The target is thioredoxin.

Target sequence: MSKQIINATKENFETILNETEGLVLVDFWAEWCGPCKIIAPILEQAAEEGKVQVVKVDVDTEQEIAAKFGIRGIPTLMLFKKGIKVGTKIGALSKSNLDDFISENS

Starting minibinder: DYFSEEYIEYILEKLKEILQELIKDGRIKDFDEHEKKVEEYLEELKKEGFSAKNLRRIRYMLNYYYEEYIEYLEQQ

Every structure and change in binding described here is a computational prediction, unconfirmed by measurement.

## Round 1: R56S and Y64L

Do R56S and Y64L, both in the binder's third helix, do anything to binding at all? Not really: they are predicted to be neutral. The starting design remains the parent, the best design so far and the basis for further replacements.

Serine gives up R56's salt bridge to target D60 and its contact with target Q63. Leucine still meets target P35 and I74 but, unlike tyrosine, misses P75 and G91. The contacts don't explain why these losses are tolerated.

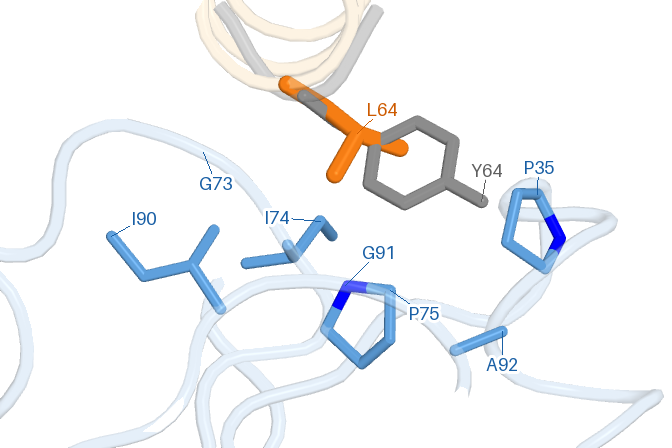
Y64L near target P35, I74 and P75, with the old side chain gray, the new one orange and target residues blue. In every panel, a dashed line is a polar contact in that particular model; the text counts only contacts that most of the models share.

## Round 2: R57F and E67S

Would R57F and E67S hurt how the binder sticks? Yes, they are predicted to hurt badly, so the parent stays.

In the parent, R57 lies against target W32, and E67 against target I90. The variant cannot be placed reliably on thioredoxin. Arginine's long, charged side chain may suit tryptophan's ring, though either replacement could be responsible.

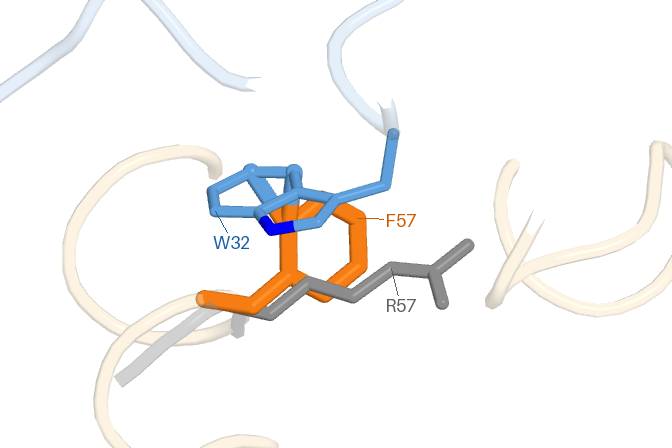
R57F beside target W32.

## Round 3: K53Y and Y60M

Do K53Y and Y60M give better affinity than the parent has? Yes, predicted affinity improves, and both carry forward.

Binder K53 only grazes target W32 and D60, whereas tyrosine hydrogen-bonds to both. Methionine keeps the old ring's contacts with target W32, V59, G73 and I74, losing I71 and R72. Binder R56 also gains a hydrogen bond to the backbone of target V59. The added bonds may outweigh the lost packing.

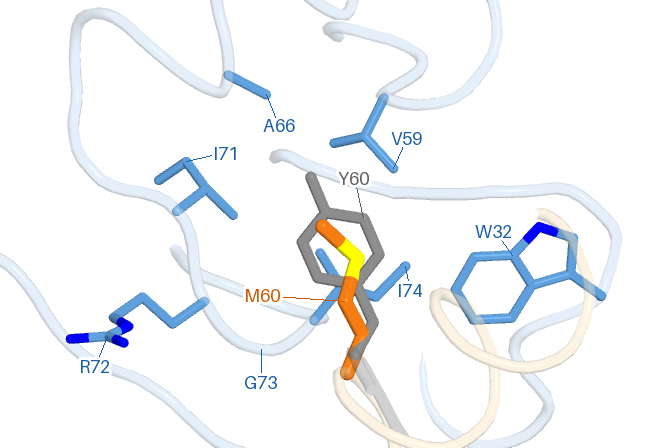
Y60M among target W32, V59 and I71 to I74.

## Round 4: E35Y and R57M

Do E35Y and R57M favor binding or disfavor it? They strongly disfavor it in the prediction, and are dropped.

The parent's E35, in the second helix, forms a salt bridge with target R72, while its R57 rests on target W32. No dependable complex emerges for the variant. Removing either charge could be the cause.

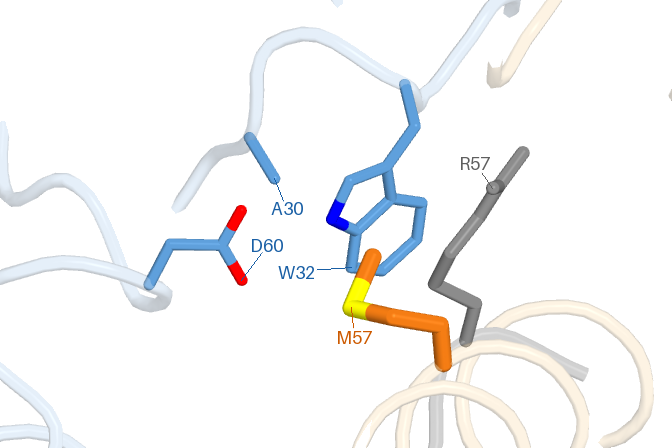
R57M near target W32 and D60, overlaid on the parent's pose.

## Round 5: F31H and Y64F

Do F31H and Y64F compromise binding? No, predicted binding is about the same, and the parent stands.

Histidine turns a glancing contact with target R72 into a hydrogen bond. Phenylalanine retains tyrosine's contacts with target P35, I74, P75 and G91 and adds A92, suggesting that the hydroxyl is dispensable on this largely nonpolar patch.

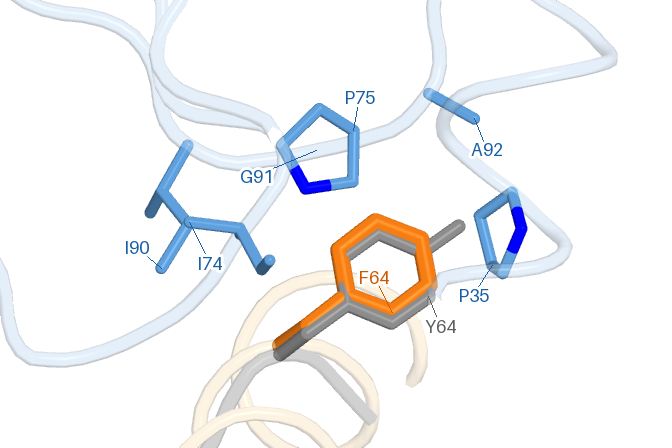
Y64F near target P35, I74, P75 and A92.

## Round 6: R56Y and Y64E

Do R56Y and Y64E make any difference to binding? Yes, they are predicted to weaken it greatly, and neither is kept.

Tyrosine cannot reproduce R56's salt bridge to target D60, and glutamate brings a charge to where Y64 covers target P35, I74 and P75. Burying that charge is probably costly, but the variant's placement is too uncertain to tell.

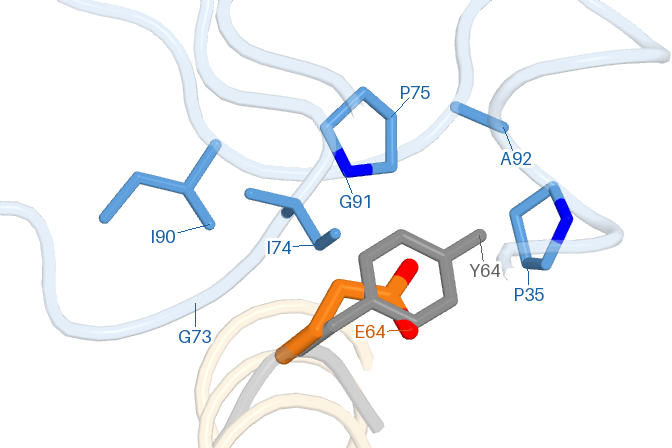
Y64E near target P35, I74 and P75.

## Round 7: E35D and R59M

Would E35D and R59M loosen the binder's hold? No, they are expected to help, actually, and both join the parent.

The shorter aspartate preserves the salt bridge to target R72. Binder R59 hardly meets that arginine, but methionine settles against it, and binder M60 now does too. Exchanging a like charge for a flexible, nonpolar neighbor plausibly suits R72.

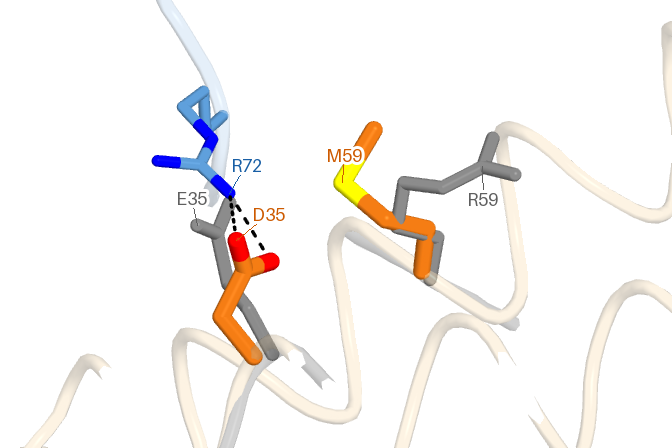
E35D and R59M around target R72.

## Round 8: D35T and R56E

Do D35T and R56E improve on the parent's affinity? No, computed affinity is far poorer, so the parent stays.

Neither new residue holds a lasting contact. Threonine loses the salt bridge to target R72, while glutamate loses the one to target D60, along with contacts to target V59 and Q63. Glutamate may also be repelled by D60.

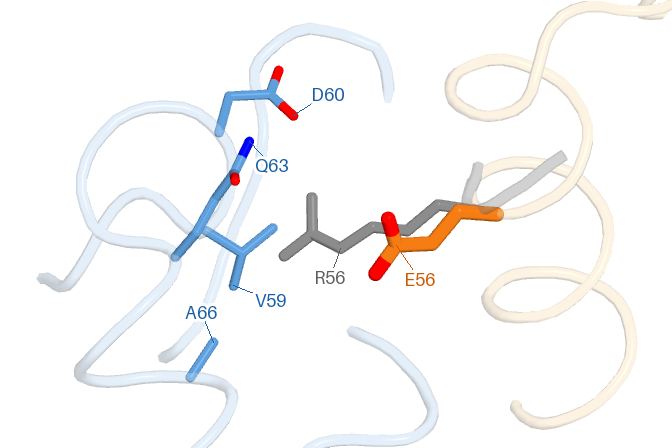
R56E near target V59, D60 and Q63.

## Round 9: R57E and N63V

Do R57E and N63V work for binding or against it? Heavily against it, by prediction, and both are discarded.

The parent's N63 hydrogen-bonds to the backbone of target R72, which valine's side chain cannot do, and glutamate reverses the charge beside target W32. Either could matter, since no clear bound arrangement emerges to separate them.

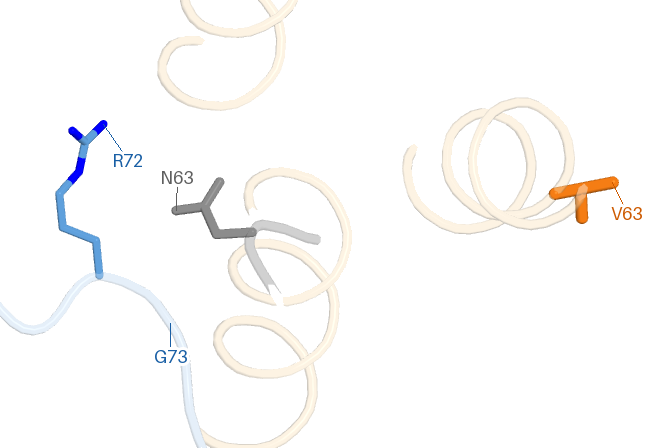
N63V beside target R72 and G73, overlaid on the parent's pose.

## Round 10: R56E and M60P

Is binding compromised by R56E and M60P? Yes, modelled binding suffers severely, and the parent is unchanged.

Binder M60 nestles among target W32, V59 and I71 to I74. Proline lacks its reach and tends to disrupt helices, while glutamate again replaces the positive partner of target D60. Both may contribute to the variant having no trustworthy fit.

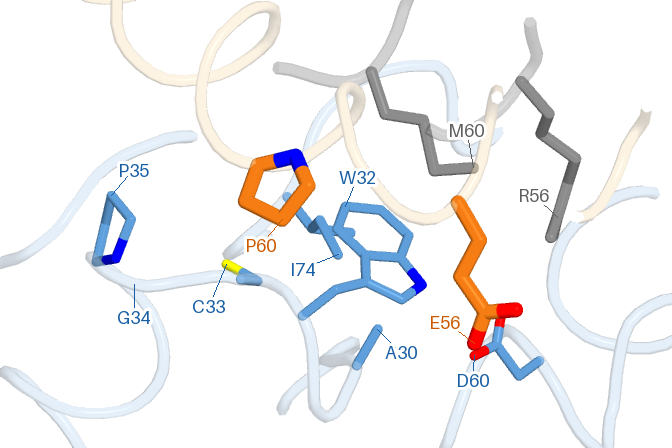
M60P and R56E near target W32, D60 and I74, overlaid on the parent's pose.

## Round 11: M61F and E71I

Do M61F and E71I affect binding at all? Yes, predicted binding is much weaker, and neither carries forward.

Binder M61 fits against target W32, C33 and P35, whereas binder E71 only brushes target K89. That makes the rigid phenylalanine the likelier problem, though there is no reliable model of the complex to show a clash.

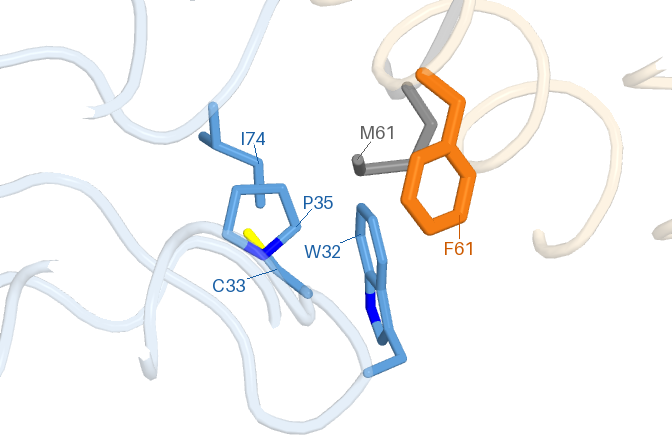
M61F beside target W32, C33 and P35.

## Round 12: M60H and Y64L

Would M60H and Y64L hurt the binder's grip? Yes, they are predicted to hurt a great deal, so the parent stays.

Histidine hydrogen-bonds to the backbone of target R72 and G73 but loses methionine's contact with target V59. Leucine lets go of target I90 and G91, and binder Y53 and R56 lose their hydrogen bonds. The new polar contacts apparently cannot compensate.

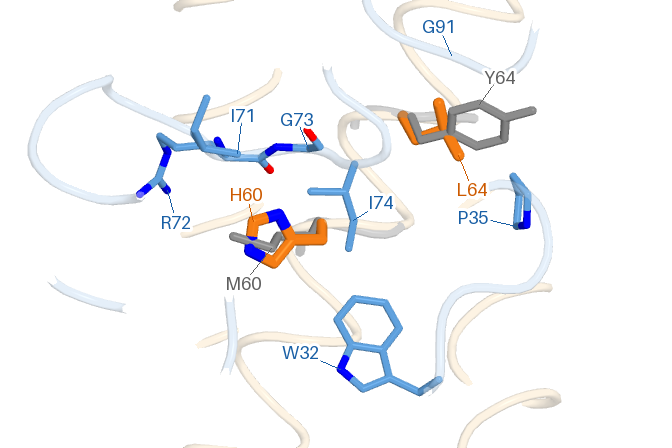
M60H and Y64L near target W32, P35, R72 and G73.

## Round 13: E39D and M60Y

Do E39D and M60Y give higher affinity than the parent's? Yes, computed affinity is better, and this becomes the parent.

Binder E39, in the second helix, has no stable partner, but aspartate forms a salt bridge with target R72. The restored tyrosine touches the same residues as methionine. Elsewhere, binder F31 reaches target I90, while binder Y53 loses its hydrogen bonds. The gain could come from the salt bridge, the ring's broader surface or both.

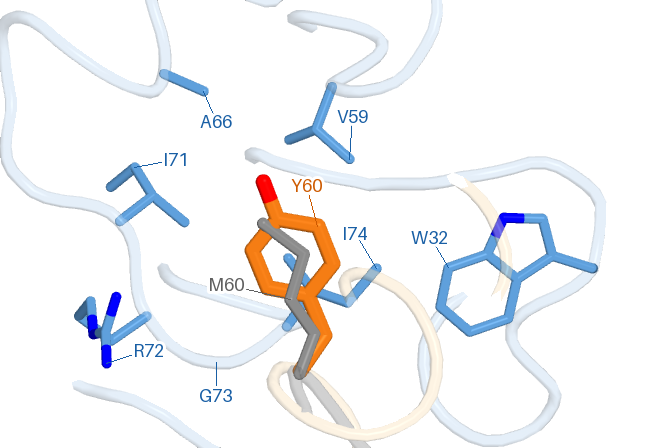
M60Y among target W32, V59 and I71 to I74.

## Round 14: F31A and Y64T

Is binding favored or disfavored by F31A and Y64T? It is predicted to be strongly disfavored, and both are dropped.

Alanine loses target I90. Threonine trades tyrosine's broad packing for a hydrogen bond to the backbone of target I74. Binder D39 and M59 release target R72, although binder E67 and E68 pick up contacts. Removing both rings probably leaves too much nonpolar surface uncovered.

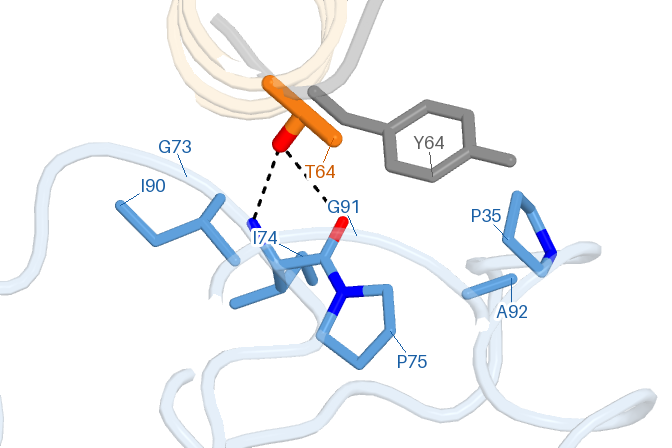
Y64T near target P35, I74 and P75.

## Round 15: R56Y and N63D

Do R56Y and N63D undermine binding? Yes, predicted binding falls sharply, and the parent stands.

In this parent, R56 only skims target D60 and Q63, while binder N63 still bonds to the backbone of target R72. Aspartate cannot donate a hydrogen bond as asparagine does, which may explain the variant's uncertain placement, though the bulky tyrosine could too.

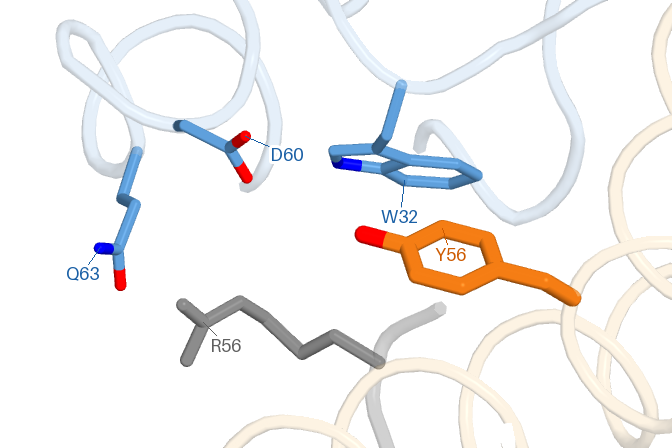
R56Y near target W32, D60 and Q63, overlaid on the parent's pose.

## Round 16: D35W and R57Y

Do D35W and R57Y change binding at all? Yes, they weaken modelled binding greatly, and neither is kept.

Large aromatics replace the acid paired with target R72 and the arginine lying on target W32, and no convincing complex results. Lost charge and added bulk are both plausible causes.

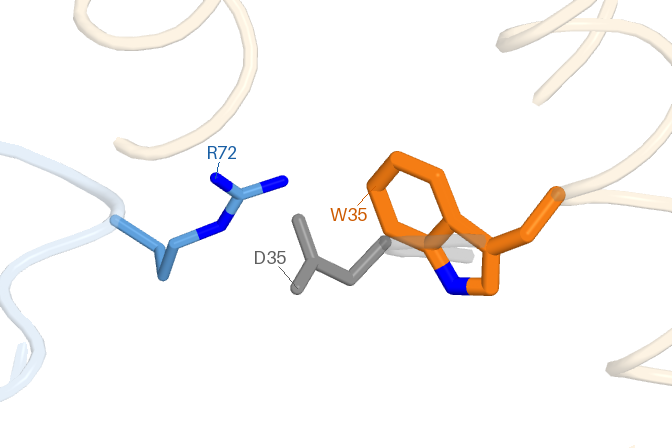
D35W beside target R72, overlaid on the parent's pose.

## Round 17: Y60F and Y64L

Would Y60F and Y64L hurt how the binder sticks? Yes, a large loss is predicted, so the parent stays.

Phenylalanine keeps all of Y60's partners, but leucine loses target I74 and G91, and binder F31 leaves target I90. Binder R56 regains its bonds to target V59 and D60. Thinner packing may be responsible, but Y64L is tolerated in round 1, so any cost seems to depend on its surroundings.

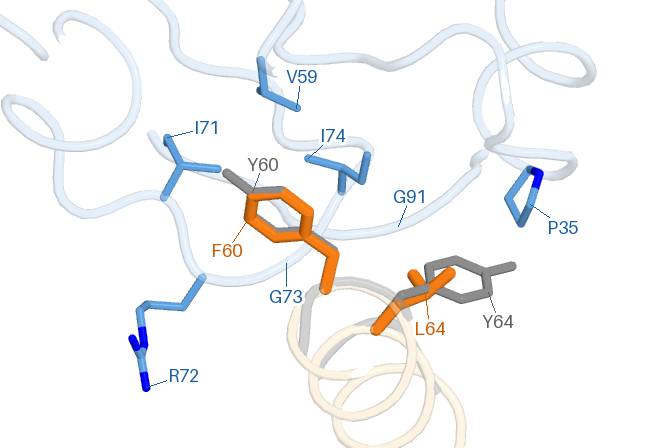
Y60F and Y64L near target P35, V59, I74 and G91.

## What thioredoxin wants from a binder

The best design comes from round 13 and is predicted to bind far better than the start, from which it differs by E35D, E39D, K53Y and R59M.

Final sequence: DYFSEEYIEYILEKLKEILQELIKDGRIKDFDEHDKKVDEYLEELKKEGFSAYNLRRIMYMLNYYYEEYIEYLEQQ

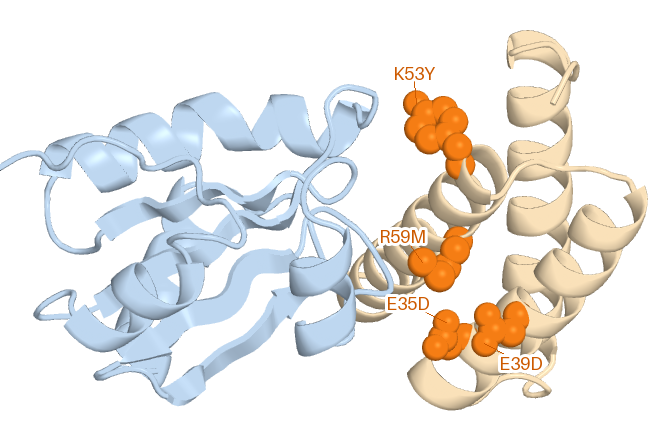
The final complex, with thioredoxin pale blue, the binder pale orange and side chains that differ from the start as orange spheres.

The predictions favor a helix that lays large side chains across thioredoxin's loops. Binder position 60 takes tyrosine or methionine against target W32, V59 and the loop from I71 to I74. Position 64 is best served by an aromatic ring over target P35, I74 and P75. Every improved design also keeps binder R57 and M61 against target W32, keeps binder N63 bonded to the backbone of target R72, and has tyrosine at 53. Around target R72, the predictions favor aspartates at binder 35 and 39 and methionine at 59.

They disfavor pairs of replacements that remove binder R57 or the acid at 35, or that introduce glutamate or tyrosine at 56, proline or histidine at 60, or glutamate or threonine at 64. Because replacements always come in pairs, these preferences at single positions remain inferences.